# Designing a minibinder against an Lcl C-terminal domain

The surface this binder covers is made mostly of loops, with a short stretch of strand and the edge of a helix. It offers aromatic rings, positively charged side chains and exposed backbone. It belongs to an Lcl C-terminal domain-containing protein from Moraxellaceae.

Target sequence: MKKLLLLSIAGLMSFSSFADEQVCHPTVQATTPDSRFEILGDGSEVKDTKTNLIWQRCSIGQTWDKTAKTCQGSPKTFASWKEALTETHKLGNGYRLPNVKELQSIVEYKCRPFINKKIFVGYDGDVTDWYFSSTPDVRDNNVFSVNFDKSTTRSVGKLDITNTARAVRSAK

Starting minibinder, 66 residues: MSEAEKVKKLIEEVKKYGDEFDYDFDDEDFEEQLKKAKTINDLIKFAVEDYGFPGEILWDLLDKIE

Predicted complex (target, then binder):
């Protein structure tokens, strides 16, 4: 049966282990090494010891699984920037949408995608690479967003539908 | 090759990339700040975070000079 042979070929290709692997440049020094972060509580939060910020490890839309130490579900892509501001604030406990400099502070320049995936285990580039910041672009009616696949910051529309968010709070 | 030599070569490749692909790097502030970079990481951070240069392109250019 020719269908069984096609399934065998597809099966070989699906055993590729490259789907989640980051490619790291040997010359670039890690900017967000694992040692920079302190895992807090049930593992859902990390303290960044360089900035004294506390980050959610999951993106908004995901749920922390404290047994598996992973984020369940997919990052939410918002209908608007206003929704992202509202949803991050709803977490309570001082959580908010990060400003653009705070969001840039967790970019990892050594490895692609440009985020520490061991710390920010909720990152899912198959859903989106774009993260809203709380920083308006005062030159127009846009806001700044960070792309962790391209390691770039862009001005995007407030009604752009391709962005998710990661909530942050100050440790003090 | 020294870190200073790598920085200098990467700056040259960034300028060459801009000229070849019609990127606008005529900003006096951008060129002046690039010259201040002491390490590869300094140069990457400034070009990407402050000026919006695509980090994936800097990564590829760096691989080229290695």
């Amino acid at each position: 049966m020719k269908k069984l042979l096609l399934l065998s070929i597809a099966g070989l290709m699906s055993f590729s282990s490259f789907a989640d692997e980051q490619v790291c440049h040997p010359t670039v020094q890690a900017t967000t090494p694992d040692s920079r972060f302190e895992i807090l509580g049930d593992g859902s939060e990390v303290k960044d010891t360089k900035t004294n910020l506390i980050w959610q490890r999951c993106s908004i839309g995901q749920t922390w699984d404290k047994t598996a130490k992973t984020c369940q579900g997919s990052p939410k892509t918002f209908a608007s920037w206003k929704e992202a501001l509202t949803e991050t604030h709803k977490l309570g406990n001082g959580y908010r949408l990060p400003n653009v400099k705070e969001l840039q502070s967790i970019v990892e320049y050594k490895c692609r995608p440009f985020i520490n995936k061991k710390i920010f285990v909720g990152y899912d580039g198959d859903v989106t690479d774009w993260y809203f910041s709380s920083t308006p672009d005062v030159r127009d009616n846009n806001v700044f967003s960070v792309n962790f696949d391209k390691s770039t910051t862009r001005s995007v529309g407030k009604l752009d539908i391709t962005n998710t968010a990661r909530a942050v709070r100050s440790a003090k | 090759m020294s870190e200073a030599e790598k920085v200098k070569k990467l700056i040259e490749e960034v300028k060459k990339y801009g000229d070849e692909f019609d990127y606008d790097f005529d900003d006096e502030d951008f060129e002046e700040q690039l010259k201040k970079a002491k390490t590869i990481n300094d140069l990457i951070k400034f070009a990407v975070e402050d000026y919006g240069f695509p980090g994936e392109i800097l990564w590829d250019l760096l691989d080229k000079i290695e």

All structures and binding effects here are model predictions, and experiments might show something different.

At the start, the binder's third helix lies against target Val28, Gln29 and Tyr109. Its fourth helix reaches target Val23 to His25, Arg112, Phe114, Lys150 and Ser151. Each design is made from the best design so far and compared with it.

## Design 1: E56Q

E56Q leaves predicted binding essentially unchanged. Binder Glu56, in the fourth helix, forms salt bridges with target Arg112 and Lys150, but also sits near the like charge of Asp149. Neutral glutamine gives up both attraction and repulsion while keeping the backbone hydrogen bond to Lys150. The effects may cancel, or both may be small. The starting design stays.

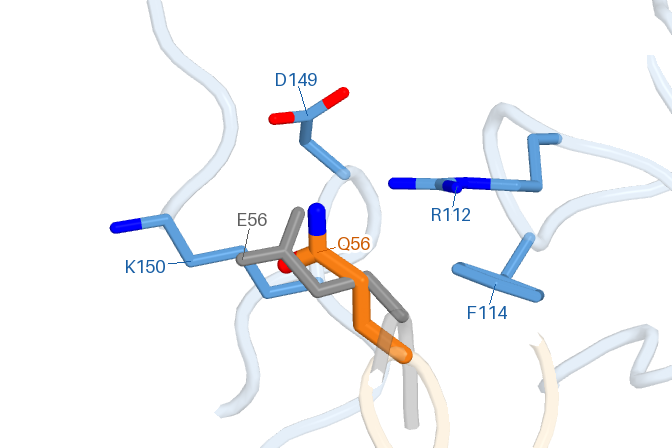
E56Q beside target Arg112, Phe114, Asp149 and Lys150, with the old side chain in gray, the new one in orange and target residues in blue. Here and below, any dashes link polar atoms that lie close in one sampled model; a bond that most other predictions lack is treated as absent in the text.

## Design 2: L62Q

With L62Q, computed binding goes down. Binder Leu62, further along the fourth helix, rests against target His25. The glutamine version cannot be placed reliably on the target, so its contacts are unknown. A polar amide may be a poor replacement for a nonpolar surface against the histidine ring. Leucine stays.

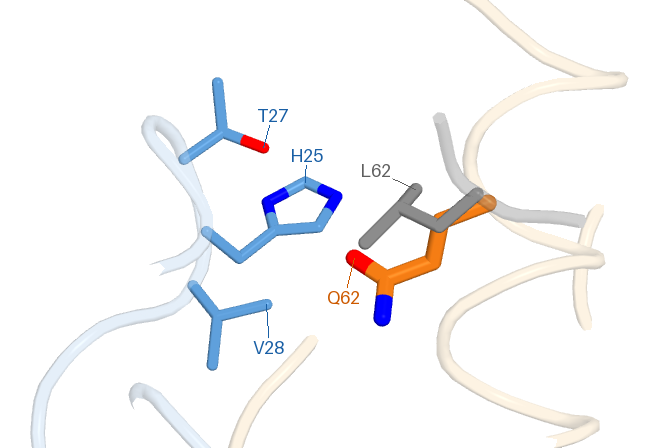
L62Q with target His25, Thr27 and Val28.

## Design 3: E49L + D50E + E56D

E49L + D50E + E56D is predicted to bind about as well as the starting design. In the binder's third helix, Leu49 trades glutamate's hydrogen bond to target Tyr109 for contact with Val107, and position 50 still only grazes Lys101. The shorter Asp56 keeps the salt bridge to target Lys150 but loses Arg112. Binder Gly55 and Trp59 gain backbone hydrogen bonds to target Tyr109, perhaps offsetting the losses. Nothing is carried forward.

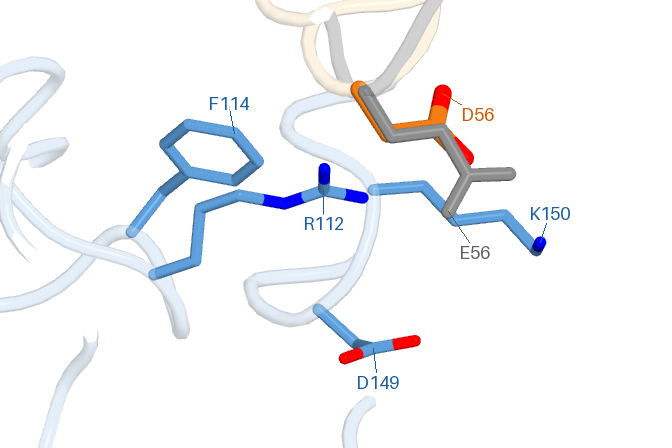
E56D with target Arg112, Phe114, Asp149 and Lys150.

## Design 4: G55L

G55L improves predicted binding. Binder Gly55, at the start of the fourth helix, makes backbone hydrogen bonds to target Lys150 and Ser151. Leucine keeps the bond to Lys150 and adds a side chain that lies against Tyr109, Phe114 and Ser151. Covering these aromatic rings plausibly helps in this setting, even though binder Val48 loses its contact with Tyr109. This becomes the best design so far.

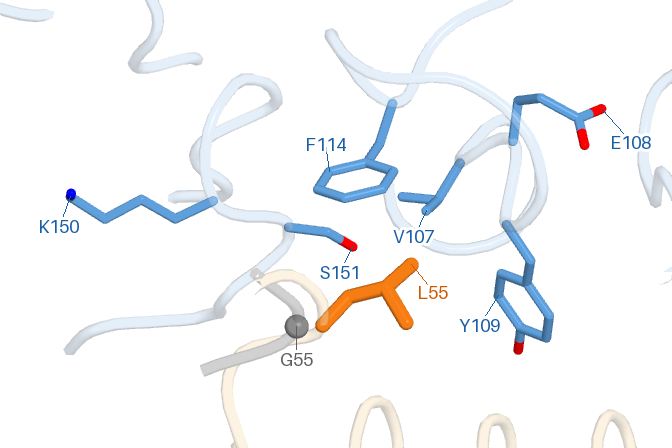
G55L with target Val107, Glu108, Tyr109, Phe114, Lys150 and Ser151.

## Design 5: V48I + F53W + L62F

V48I + F53W + L62F is expected to be a weaker binder. Binder Val48 and the loop residue Phe53 only brush target Ser151 beforehand, while Leu62 contacts His25. Each replacement is larger, so crowding is possible, but the predicted complex is too uncertain to show it or to single out a substitution. The set is dropped.

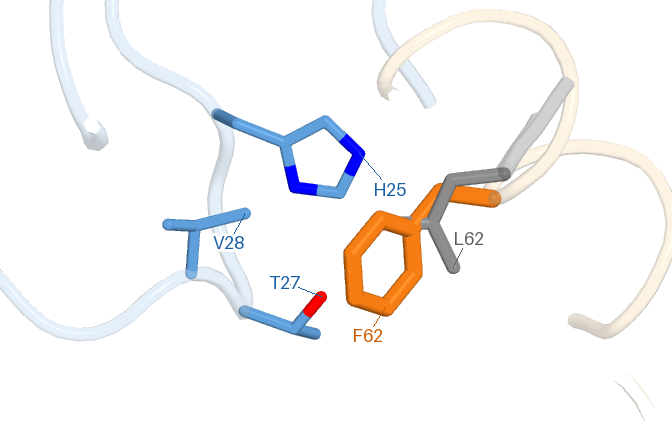
L62F with target His25, Thr27 and Val28.

## Design 6: F53N + L55R + L62N

For F53N + L55R + L62N, computed binding goes down sharply, and no dependable placement emerges. Three hydrophobic binder residues turn polar at once. Arg55 would bring positive charge near target Lys150, Asn62 replaces the leucine against His25, and Phe53 may have supported the binder's own fold. Any of these could contribute, and none is kept.

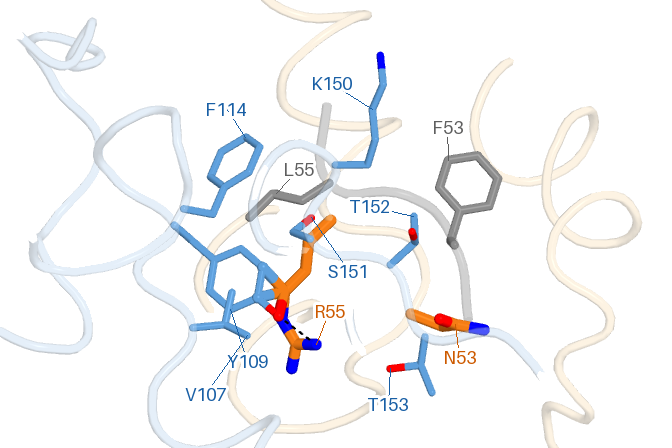
L55R and F53N with target Val107, Tyr109, Phe114 and Lys150 to Thr153.

## Design 7: Y23D + K45H + L55K

Y23D + K45H + L55K is predicted to bind much worse. Binder Tyr23 is a loop residue with no lasting target contact, whereas Lys45 and Leu55 both touch target Tyr109. The new arrangement is uncertain. As in the previous design, position 55 receives a positive charge, which may suit neither the aromatic patch nor nearby Lys150, though the other substitutions cloud that inference. All are discarded.

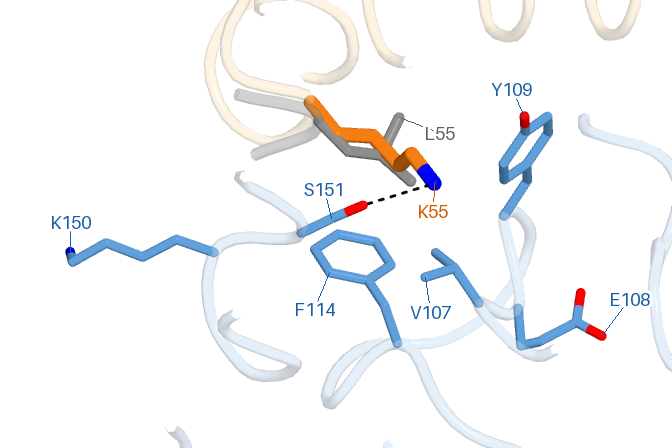
L55K with target Val107, Glu108, Tyr109, Phe114, Lys150 and Ser151.

## Design 8: E56W

Predicted binding is about the same with E56W. Tryptophan loses the salt bridge to target Arg112 and the backbone bond to Lys150, and lies against Phe114 and Lys150 instead. Elsewhere, binder Val48 regains target Tyr109 and Glu66 hydrogen-bonds to Thr27. Position 56 evidently has room for a large ring but gains nothing overall from it. The G55L design stays.

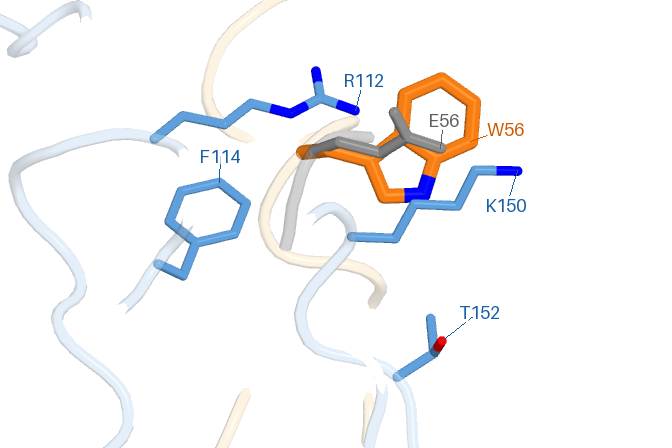
E56W with target Arg112, Phe114, Lys150 and Thr152.

## Design 9: E49I + L55W + L62I

E49I + L55W + L62I reduces predicted binding. Isoleucine cannot reproduce the side-chain hydrogen bond from binder Glu49 to target Tyr109, tryptophan may be too bulky for the space Leu55 fills, and Ile62 presents a different shape to target His25. With no trustworthy model of this complex, these remain possibilities. The substitutions are not retained.

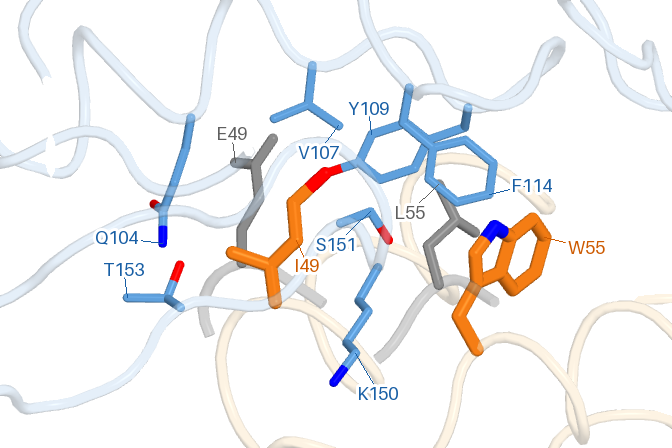
L55W and E49I with target Gln104, Val107, Tyr109, Phe114, Lys150, Ser151 and Thr153.

## Design 10: K45I + D50N + P54S

With K45I + D50N + P54S, predicted binding is greatly improved. Binder Ile45 keeps the contact with target Tyr109, now through a wholly nonpolar side chain. Asn50 gives up aspartate's salt bridge to target Lys101. In the loop before the fourth helix, Ser54 touches target Lys150, whereas proline touched Thr152.

The wider interface shifts too. Binder Val48 meets target Tyr109 and Glu66 engages Thr27, while Ile44 leaves Val28, Glu49 loses its bond to Tyr109 and Glu56 no longer rests on Lys150. Removing a positive charge near a basic surface, or loosening the loop, might help, but the contacts do not clearly explain so large a gain. All three substitutions are carried forward.

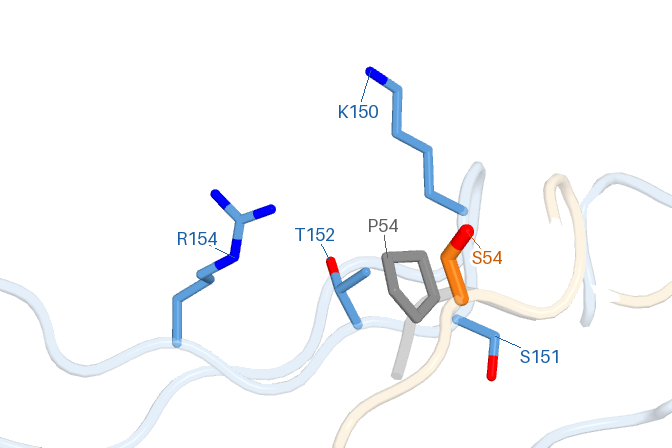
P54S with target Lys150, Ser151, Thr152 and Arg154.

## Design 11: V48P + E56Q + E66D

V48P + E56Q + E66D is expected to be a far weaker binder. Binder Pro48 still touches target Tyr109, and Glu49 picks up contacts with Gln104 and Tyr109. However, Gln56 loses the salt bridge to target Arg112, and the shorter Asp66 loses the hydrogen bond to Thr27. E56Q alone was neutral earlier, which points toward the other substitutions, particularly a proline that could distort the third helix. The set is dropped.

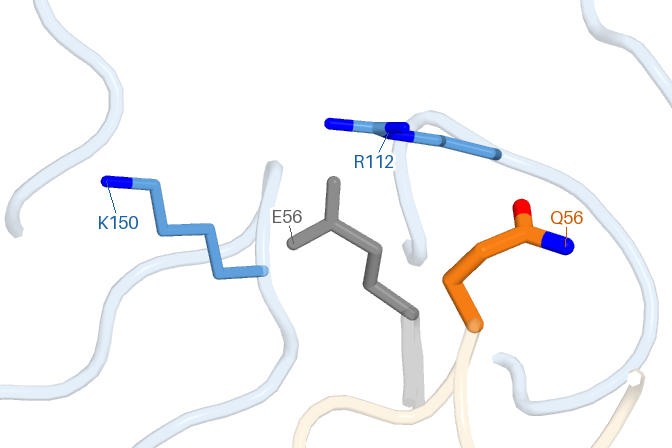
E56Q with target Arg112 and Lys150.

## Design 12: V48N

Computed binding goes up with V48N. Binder Val48 simply rests on target Tyr109. Asparagine keeps that contact and adds hydrogen bonds to Tyr109 and to the side chain and backbone of Ser151, while binder Ile44 regains target Val28. A short amide can both donate and accept hydrogen bonds, which seems to suit these neighboring hydroxyl groups. This is now the best design so far.

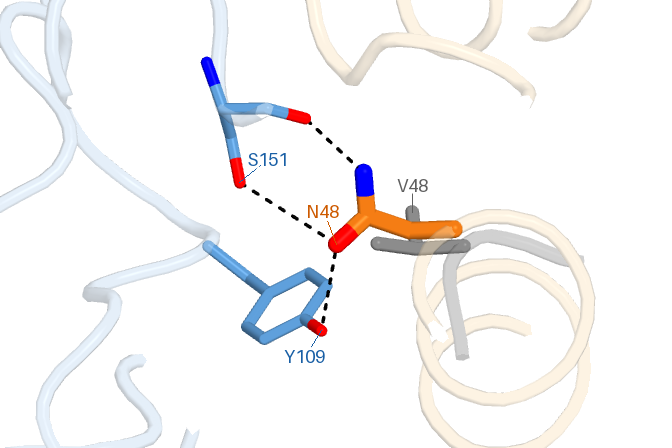
V48N with target Tyr109 and Ser151.

## Design 13: E49Q + L55G + E66L

E49Q + L55G + E66L is predicted to bind better. Where binder Glu49 had only glancing contacts, glutamine lies against target Gln104 and hydrogen-bonds to Tyr109. Gly55 gives up leucine's aromatic contacts but restores the backbone bond to target Ser151. At the binder's C-terminus, Leu66 stays against target Thr27 without glutamate's hydrogen bond.

Credit cannot be divided, but the design improves despite losing a leucine that once helped. With Asn48 now engaging Tyr109 and Ser151, that leucine may be redundant. All three substitutions are carried forward.

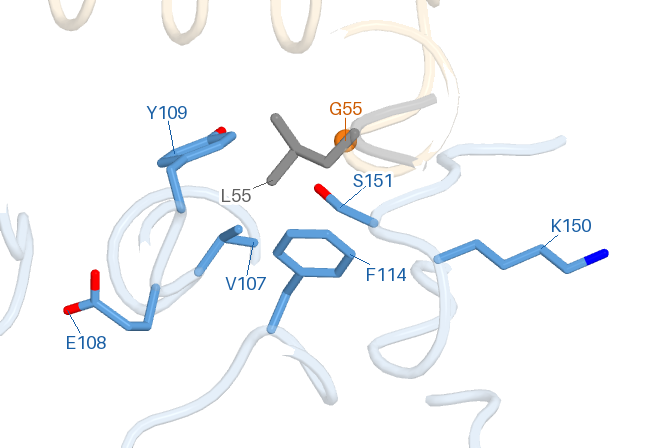
L55G with target Val107, Glu108, Tyr109, Phe114, Lys150 and Ser151.

## Design 14: L62N

L62N reduces predicted binding. Binder Leu62 now contacts both His25 and Thr27 of the target. The shorter, polar asparagine hardly reaches them, and binder Leu66 also loses its hold on Thr27. Together with L62Q, this suggests that leucine's nonpolar bulk helps seat this end of the binder. Leucine stays.

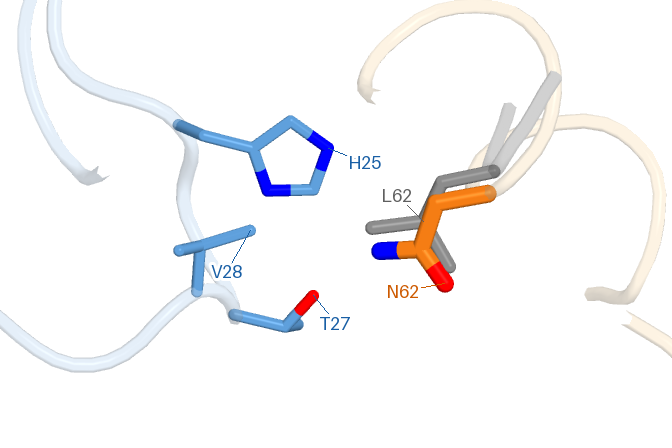
L62N with target His25, Thr27 and Val28.

## Design 15: N48K + D63E + L66T

Computed binding goes down steeply with N48K + D63E + L66T, and the binder's position becomes uncertain. Long, charged lysine is unlikely to reproduce the bonds from binder Asn48 to target Tyr109 and Ser151. Glu63 lengthens a side chain that hydrogen-bonds to target His25, and Thr66 offers less nonpolar surface to Thr27. Their effects cannot be separated, and none is kept.

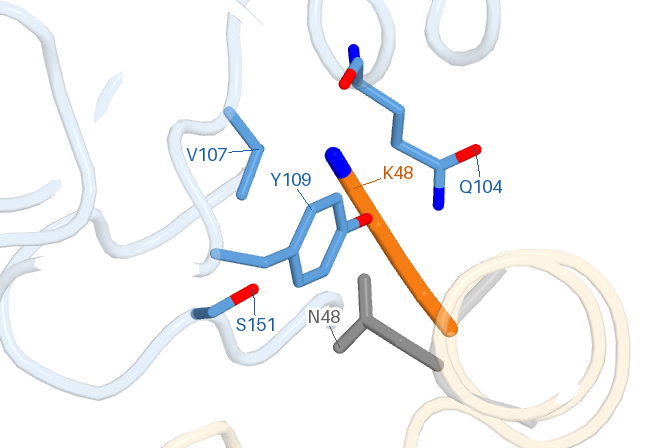
N48K, with the variant laid onto the earlier design's pose, beside target Gln104, Val107, Tyr109 and Ser151.

## Design 16: S2T + G55A + L61I

S2T + G55A + L61I leaves predicted binding much as it was. Binder positions 2 and 61 make no persistent target contact before or after. Ala55 keeps the backbone bonds to target Lys150 and Ser151, and its methyl group touches Tyr109 and Phe114 without evident benefit. The best design so far stands.

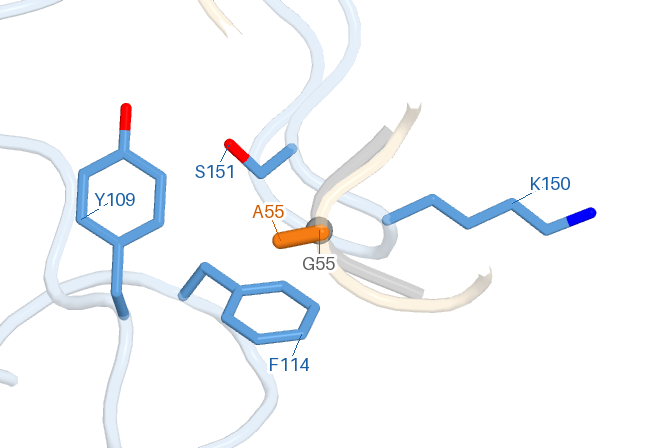
G55A with target Tyr109, Phe114, Lys150 and Ser151.

## Design 17: G55V

G55V is expected to be neither a stronger nor a weaker binder. Valine keeps the backbone bonds and contacts target Tyr109, Phe114 and Ser151, but binder Asn48 loses a hydrogen bond to Ser151. Positions 48 and 55 may compete for the same patch, which would explain why extra bulk helped only before Asn48 arrived. Glycine stays.

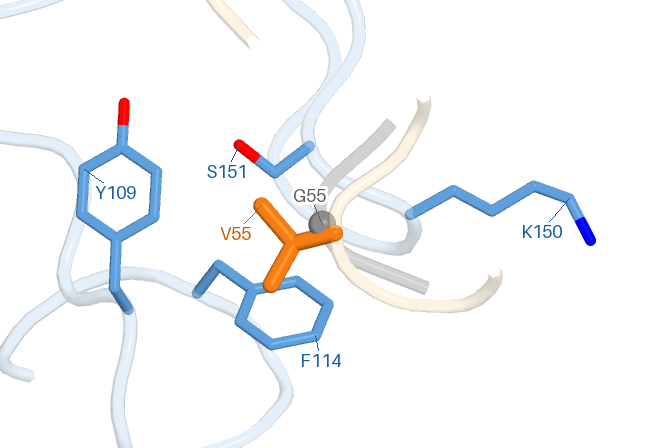
G55V with target Tyr109, Phe114, Lys150 and Ser151.

## Design 18: I45P

With I45P, computed binding holds roughly level. Binder Ile45 touches target Thr31 and Tyr109, and proline keeps only the latter. The Thr31 contact therefore seems dispensable. Proline often disrupts helices, and the contacts do not show why it is tolerated here. Isoleucine stays.

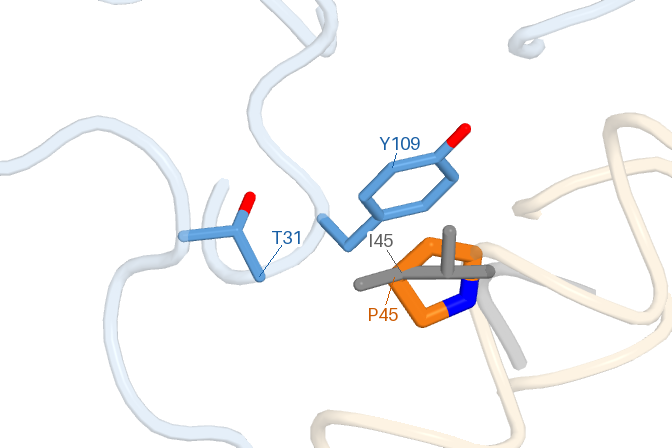
I45P with target Thr31 and Tyr109.

## Design 19: E56A

Predicted binding is essentially unchanged by E56A. Alanine removes the salt bridges and side-chain contacts with target Arg112 and Lys150, leaving just the backbone bond to Lys150. Exposed salt bridges often contribute little because water competes for the charges, and that would fit the other single substitutions here. Glutamate stays.

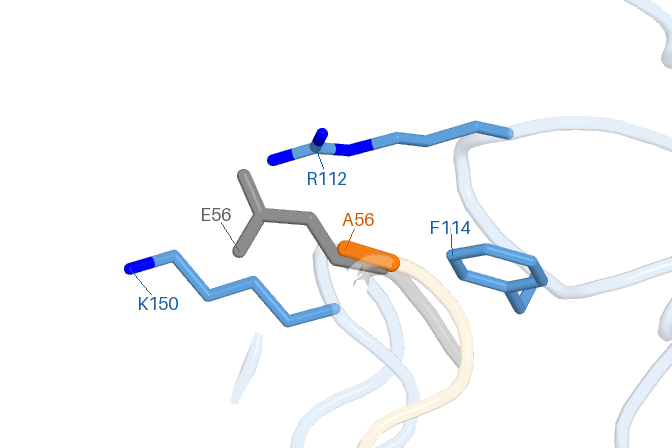
E56A with target Arg112, Phe114 and Lys150.

## The final design

The best design overall is design 13, which carries K45I + V48N + E49Q + D50N + P54S + E66L relative to the start, with position 55 back to glycine. It is predicted to bind far better than the starting design, and its interface is modelled with confidence.

Final sequence: MSEAEKVKKLIEEVKKYGDEFDYDFDDEDFEEQLKKAKTINDLIIFANQNYGFSGEILWDLLDKIL

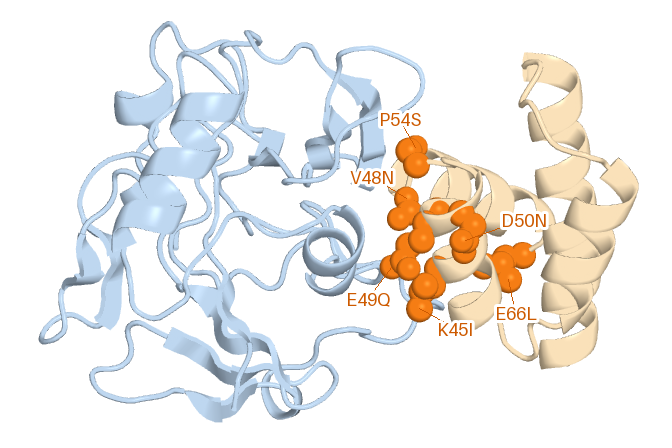
The whole final complex, with the target in pale blue, the binder in pale orange and side chains that differ from the start as orange spheres.

## What this target wants from a binder

The predictions favor surrounding target Tyr109 with uncharged side chains from the third helix: nonpolar residues at binder positions 44 and 45, and hydrogen-bonding amides at 48 and 49. Asn48, which links Tyr109 to Ser151, has the clearest support, since the substitutions at 45 and 49 improved predicted binding only as parts of groups.

In the fourth helix, they favor a backbone at binder position 55 that pairs with target Lys150 and Ser151. Glycine, alanine and valine all serve once Asn48 is present, and leucine helped before it. Position 56 accepts acidic, polar, small or aromatic side chains. Position 62 favors leucine against target His25 and Thr27, with Asp63 and Leu66 making neighboring contacts. Binder Trp59 lies against target Cys24, His25, Lys110 to Arg112 and Phe114, and Asn41 bonds to the backbone of Gln29. Like Ile44, neither was varied, so their importance is inferred from structure alone.

The predictions argue most directly against polar amides at binder position 62. Lysine, arginine or tryptophan at 55, and proline or lysine at 48, also look best avoided, although each appeared only alongside other substitutions.